Scientist: What is the target?

Colleague: The MepB protein from Bacteroidota, or possibly one domain of it. The site combines strands with neighbouring loops, and mixes aromatic side chains, basic ones and an acidic stretch.

Scientist: Here is the target sequence: MLLKNLTGRILSVLQTALDLVYSPMGYQMYNLQTEDEGREYDACTFKLNTLKIKHRTAKVTPTKTGRFVSIWKRNEAGITTPFTDQDEFDLLIISVNDAERSGQFIFPKAILAHHKIIAANGIAGKRGIRVYAPWDVAANKQAAKTQKWQVTYFLQIDMNGSTDLATAGKLIGDEIK

And here is the starting design, a 75-residue minibinder: MTEEEFKKLYEEFLKLAREYGVVNDLSLYDDIEDFLLVLKDEVLDALRYFGAKELYEKFKIFEYKAKKYFEEQKQ

Here is the predicted structure of the unmutated complex.
Amino acid sequence: MLLKNLTGRILSVLQTALDLVYSPMGYQMYNLQTEDEGREYDACTFKLNTLKIKHRTAKVTPTKTGRFVSIWKRNEAGITTPFTDQDEFDLLIISVNDAERSGQFIFPKAILAHHKIIAANGIAGKRGIRVYAPWDVAANKQAAKTQKWQVTYFLQIDMNGSTDLATAGKLIGDEIK
Amino acid sequence: MTEEEFKKLYEEFLKLAREYGVVNDLSLYDDIEDFLLVLKDEVLDALRYFGAKELYEKFKIFEYKAKKYFEEQKQ
Repeated sequence: MLLKNLTGRILSVLQTALDLVYSPMGYQMYNLQTEDEGREYDACTFKLNTLKIKHRTAKVTPTKTGRFVSIWKRNEAGITTPFTDQDEFDLLIISVNDAERSGQFIFPKAILAHHKIIAANGIAGKRGIRVYAPWDVAANKQAAKTQKWQVTYFLQIDMNGSTDLATAGKLIGDEIK
Repeated sequence: MTEEEFKKLYEEFLKLAREYGVVNDLSLYDDIEDFLLVLKDEVLDALRYFGAKELYEKFKIFEYKAKKYFEEQKQ
């Protein structure tokens, strides 16, 4: 099992976010657990204070702009299903990493339900989605529409310590009491 | 291949996939590329946890033919 390579990548991604975002905001990260579903996408869960987080890292794909990420689980019958609005999580955080740029989409569960990404209100959810960072060039009208709403939930993480903590507080703190 | 031949291939593959707990639908995704990405992830998981060798071999054939079919539709 190659967990140390995956664990090392997960630790690096999350350590950067912890150091530059979560800790400066006063959050404590704990209960980090890897998930087998979505292993190729750095799937894990953790808490930020009382917030329950599902985490993924999105992957560049060869022929399309943006990045792709799996967001599925097996139910008790062993069947692949989307996440639902009844699942126990507050935020889906999707990390994006380039050689020169990185950041995180911070999606509240309600926003995922609104955009029909998770199953809610009789609407089927998806098992994977494409995400578009602000610097991606949308290839068509559908991609541009998706990018437009997604970037309102995006926090760019700057390695020089200039990350916008006011925006970080708005995105993470808006869901905390 | 024709649209009808592709629909038959697609339905046969999804029927086999359900036997291994893989349930998905092309209509939920923007295009065939995104669908195949998530479907591959699910099939590899089934191979790992259920020993789904037949599903994996059939998936490789399905993936090749689906990519070819949709490339032909762009022309």

How does it sit on the site?

Colleague: Its second helix runs past the target's Lys64, Phe68, Trp72 and Arg74, while the preceding loop meets the target's Ile79, Thr80 and Arg127. All structures here, and all verdicts on whether binding rises, falls or holds, come from computation rather than measurement.

Scientist: Is binding enhanced by the D31I mutant?

Colleague: No, it is predicted to be greatly diminished. The binder's Asp31, in the loop before the second helix, forms a salt bridge with the target's Lys64. With isoleucine, no reliable bound arrangement emerges. An uncharged side chain cannot pair with lysine, which probably explains the loss. The starting design remains the running best.

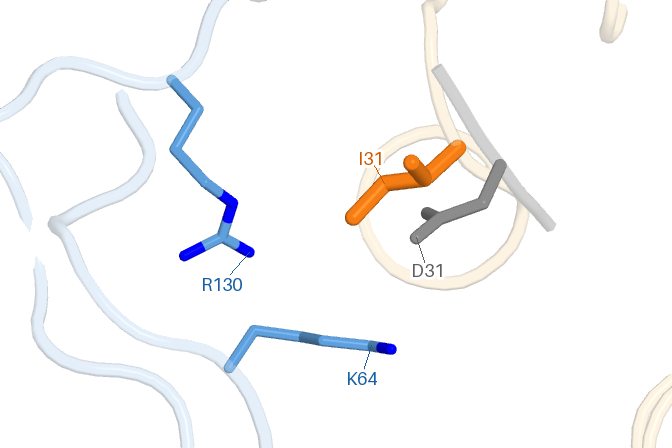
D31I beside the target's Lys64 and Arg130, with the old side chain gray, the new one orange and target residues blue. Throughout, dashed lines are the polar contacts of just the one model drawn; the text follows the consensus of the predictions, so the two can differ.

Scientist: Tell me whether E42M gains or loses affinity.

Colleague: It gains predicted affinity and becomes the running best. In the second helix, the binder's Glu42 lies against the target's Trp72 and Thr80, hydrogen-bonding to Thr80 and forming a salt bridge with Arg127. Methionine gives up those polar bonds but rests against the same residues, and a flexible, nonpolar chain may suit that spot better. Elsewhere, the binder's loop trades hydrogen bonds to Arg127 for contact through Leu28, and its Arg48 pairs with the target's Glu40.

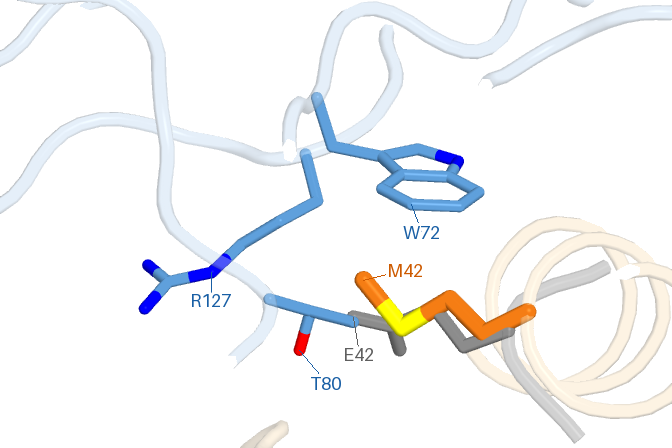
E42M with the target's Trp72, Thr80 and Arg127.

Scientist: What's the likely effect of D34P?

Colleague: Likely a large loss in binding. The binder's Asp34, early in the second helix, touches the target's Phe68 and forms salt bridges with Lys64 and Arg130. The proline mutant has no dependable placement on the target. Proline removes the charge and may also distort the helix, and the two effects cannot be separated here. Asp34 stays.

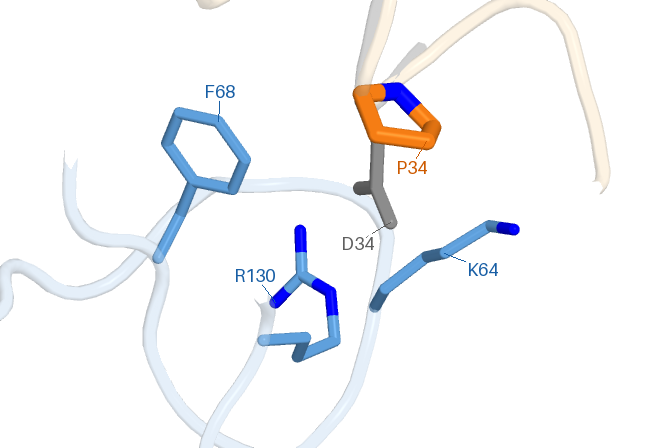
D34P with the target's Lys64, Phe68 and Arg130.

Scientist: How would you describe the impact of D45F on binding?

Colleague: Negligible, most likely. Farther along that helix, the binder's Asp45 touches the target's Trp72 and pairs with Arg74. Phenylalanine loses the salt bridge but contacts both residues and reaches the target's Asp36 and Glu37. The broader contact may offset the lost pairing. The mutation is not kept.

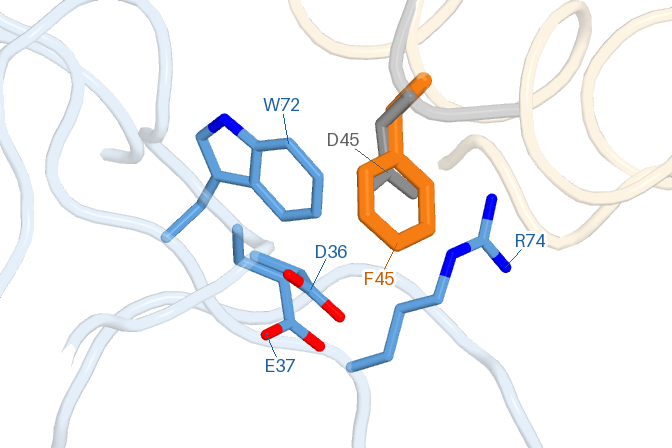
D45F with the target's Asp36, Glu37, Trp72 and Arg74.

Scientist: Does E33K weaken or strengthen the binder's grip?

Colleague: It is predicted to weaken it severely. Near the start of the second helix, the binder's Glu33 hydrogen-bonds to the target's Thr63 and lies against Lys64. With lysine there, the complex has no trustworthy arrangement. A positive charge beside Lys64 could be repulsive, though there are no new contacts to confirm that. Glu33 stays.

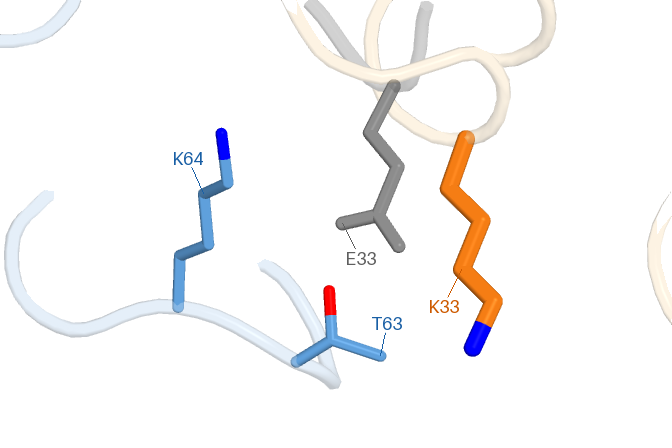
E33K with the target's Thr63 and Lys64.

Scientist: How does binding shift, if at all, with A46F?

Colleague: It shifts sharply downward in the prediction. The binder's Ala46, in the second helix, only grazes the target's Arg74. Phenylalanine reaches the target's Ile79, but the whole binder moves. Its Tyr20 and Gly21 lose backbone hydrogen bonds to the target's Arg74 and Thr80, and its Val23 leaves Ile79. The ring seems too bulky for the original fit, and new loop contacts with the target's Lys126 do not compensate. Alanine stays.

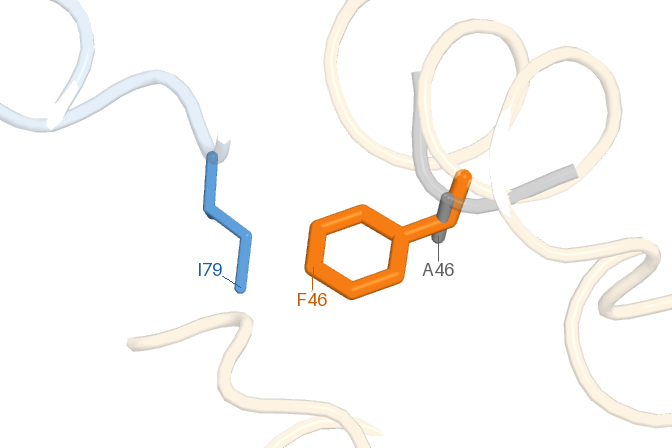
A46F near the target's Ile79, with the old binder laid onto the new pose.

Scientist: Does M42I enhance binding?

Colleague: No, computed binding is much diminished. The binder's Met42 touches the target's Trp72, Thr80 and Arg127, whereas isoleucine keeps only Thr80. The contacts made by the binder's Tyr20, Gly21 and Val23 suffer again too. Glutamate and methionine both reach Trp72 and Arg127, so I infer that this position needs length without branching near the backbone. Being hydrophobic is not enough, and Met42 stays.

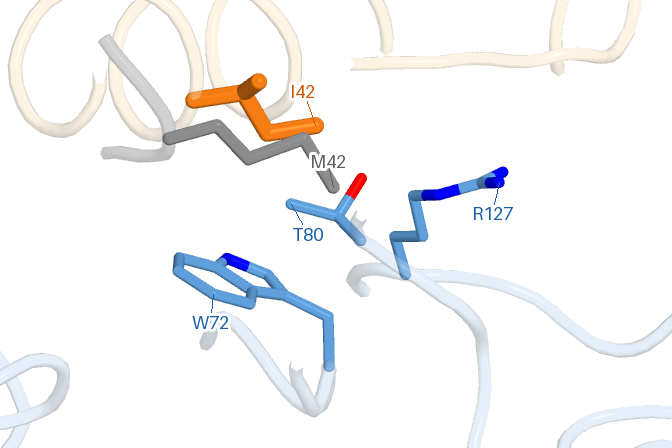
M42I with the target's Trp72, Thr80 and Arg127.

Scientist: Does V23L gain or lose affinity?

Colleague: It loses predicted affinity. In the loop, the binder's Val23 nestles against the target's Ile79 and makes a backbone hydrogen bond to Thr80. Leucine keeps those and adds a backbone hydrogen bond to the target's Arg127. The binder's Tyr29 also gains contact, while its Leu28 leaves Arg127. These changes don't clearly explain the decline. Valine stays.

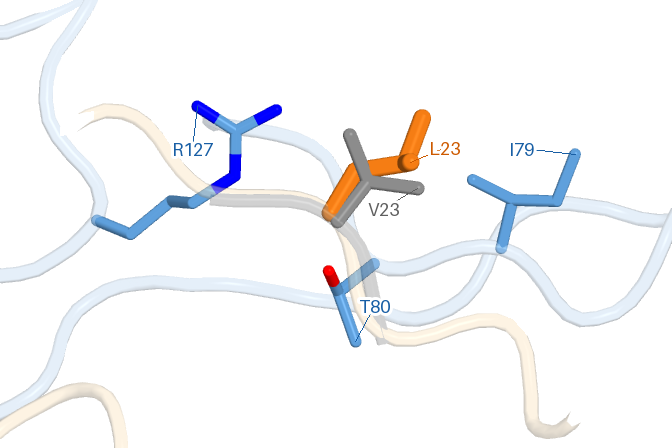
V23L with the target's Ile79, Thr80 and Arg127.

Scientist: What is F50K likely to do?

Colleague: Likely no real change in binding. The binder's Phe50, at the far end of the second helix, leans on the target's Arg74. Lysine does too, although it brings like charges together. Perhaps its flexible tip can turn toward water and ease the repulsion. The running best is unchanged.

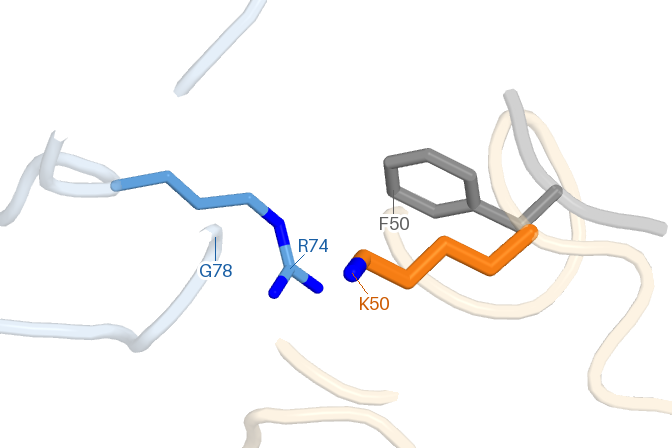
F50K with the target's Arg74 and Gly78.

Scientist: And the impact of E33L?

Colleague: Strongly negative for binding, most likely. Leucine still touches the target's Lys64 but cannot make the hydrogen bond that the binder's Glu33 makes to Thr63. The binder shifts, its Tyr20, Gly21 and Val23 lose contacts, and its Asp41 comes close to the target's like-charged Glu40. That rearrangement may account for the loss, but why leucine causes it is unclear. Glu33 stays.

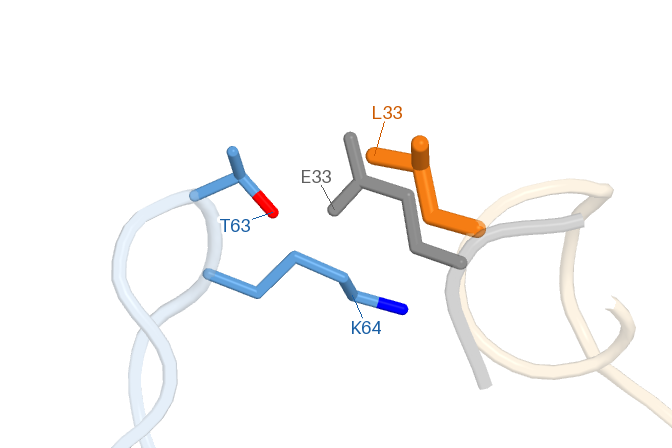
E33L with the target's Thr63 and Lys64.

Scientist: Does L44A weaken or strengthen the grip?

Colleague: Neither, the modelled grip is essentially unchanged. The binder's Leu44, in the second helix, touches the target's Glu40, while alanine makes no lasting contact. The binder's Arg48 and Tyr49 also lose interactions with the target's Arg39 and Glu40. Those contacts apparently contribute little overall. Leu44 is retained.

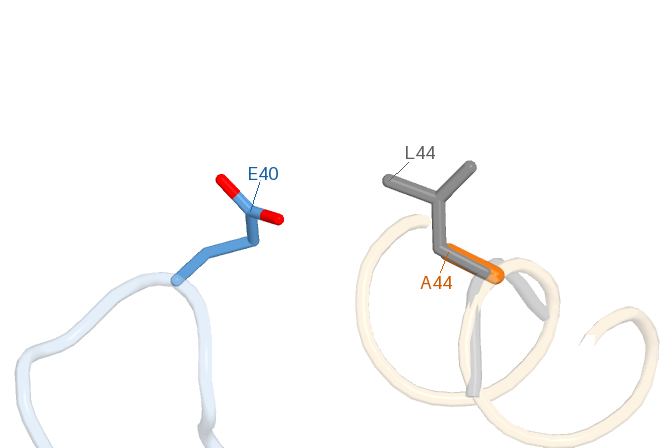
L44A with the target's Glu40.

Scientist: Does binding shift with L37V?

Colleague: It isn't expected to shift appreciably. The binder's Leu37, also in that helix, sits against the target's Thr61 and Phe68, and the smaller valine still reaches both. The binder's Asp41 loses contact with the target's Trp72, while its loop gains backbone hydrogen bonds. Either aliphatic side chain seems adequate, and Leu37 stays.

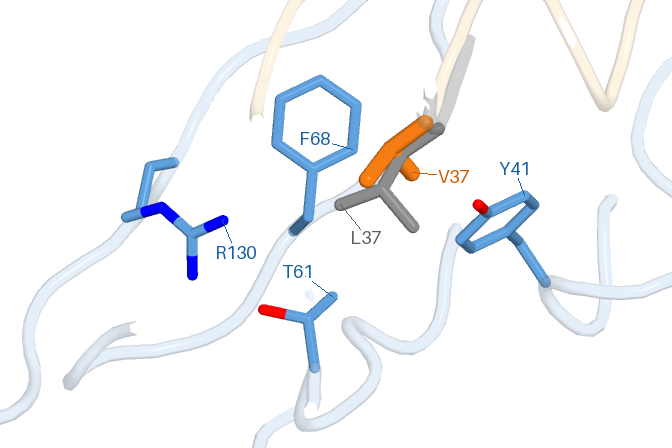
L37V with the target's Tyr41, Thr61, Phe68 and Arg130.

Scientist: Is binding enhanced by Y49K?

Colleague: Yes, it is predicted to be enhanced. Late in the second helix, the binder's Tyr49 hydrogen-bonds to the target's Asp36 and Arg39. Lysine gives up those bonds, still touches Asp36 and forms a salt bridge with Glu37. Matching this acidic loop with a positive charge plausibly outweighs being near the target's Arg74. This mutant, which also carries E42M, becomes the running best.

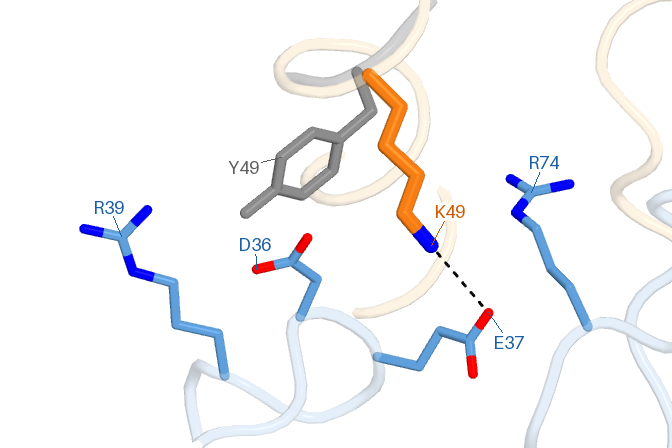
Y49K with the target's Asp36, Glu37, Arg39 and Arg74.

Scientist: Tell me whether F50Y gains or loses affinity.

Colleague: Neither; predicted affinity is about the same. Tyrosine rests on the target's Arg74 just as the binder's Phe50 does, and its hydroxyl finds no new partner. Since lysine is also tolerated, the position seems undemanding. Phe50 stays.

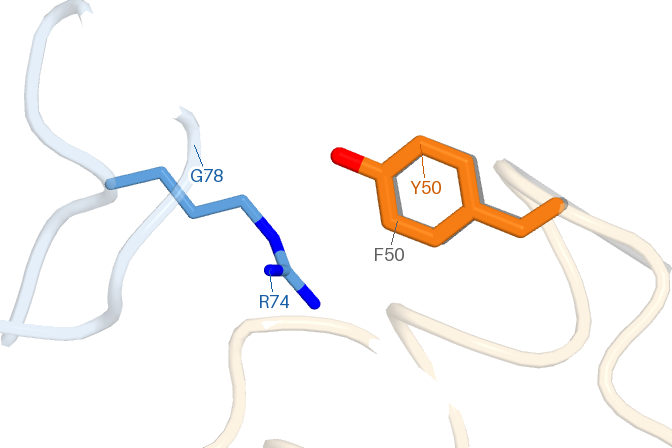
F50Y with the target's Arg74 and Gly78.

Scientist: What's the likely effect of E33F?

Colleague: Likely no real change in binding. The hydrogen bond from the binder's Glu33 to the target's Thr63 disappears, phenylalanine makes no persistent contact, and the binder's Leu37 leaves the target's Thr61. So that hydrogen bond looks dispensable, at least with Lys49 present. The contacts don't explain why phenylalanine is tolerated when leucine and lysine fare so badly in the earlier design. The mutation is not kept.

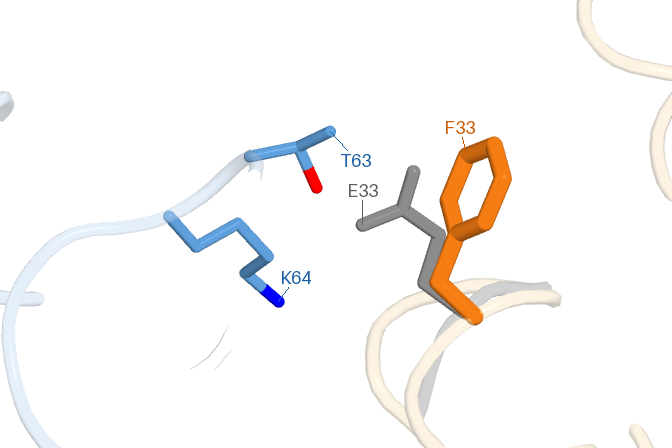
E33F with the target's Thr63 and Lys64.

Scientist: Which design is best overall?

Colleague: The one carrying E42M and Y49K. It is predicted to bind far better than the start, with a confidently modelled interface. Its sequence is: MTEEEFKKLYEEFLKLAREYGVVNDLSLYDDIEDFLLVLKDMVLDALRKFGAKELYEKFKIFEYKAKKYFEEQKQ

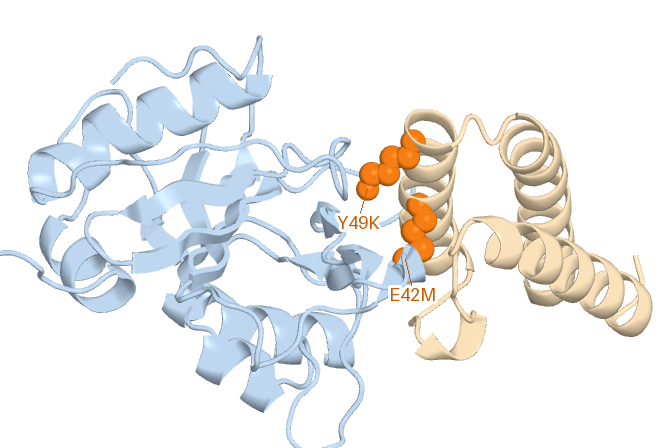
The whole final complex, with the target pale blue, the binder pale orange and the side chains that differ from the start as orange spheres.

Scientist: So what does this target want from a binder?

Colleague: The predictions favor charges matched to each end of the site: the binder's Asp31 and Asp34 facing the target's Lys64 and Arg130, and its Lys49 facing Asp36 and Glu37. Between them, they favor a long, flexible, nonpolar side chain at binder position 42, with methionine reaching the target's Trp72, Thr80 and Arg127. The binder's Val38 against the target's Phe68 and its Asp41 bonded to Ser70 and Trp72 also line the interface, though neither is tested by mutation.

They also favor a small residue at binder position 46, valine at 23, and preserving the backbone hydrogen bonds from the binder's Tyr20 and Gly21, which vanish in several of the poorest mutants. Positions 37, 44, 45 and 50 tolerate the replacements tried. The changes they disfavor are isoleucine at 31 or 42, proline at 34, a bulky ring at 46, leucine at 23, and lysine or leucine at 33.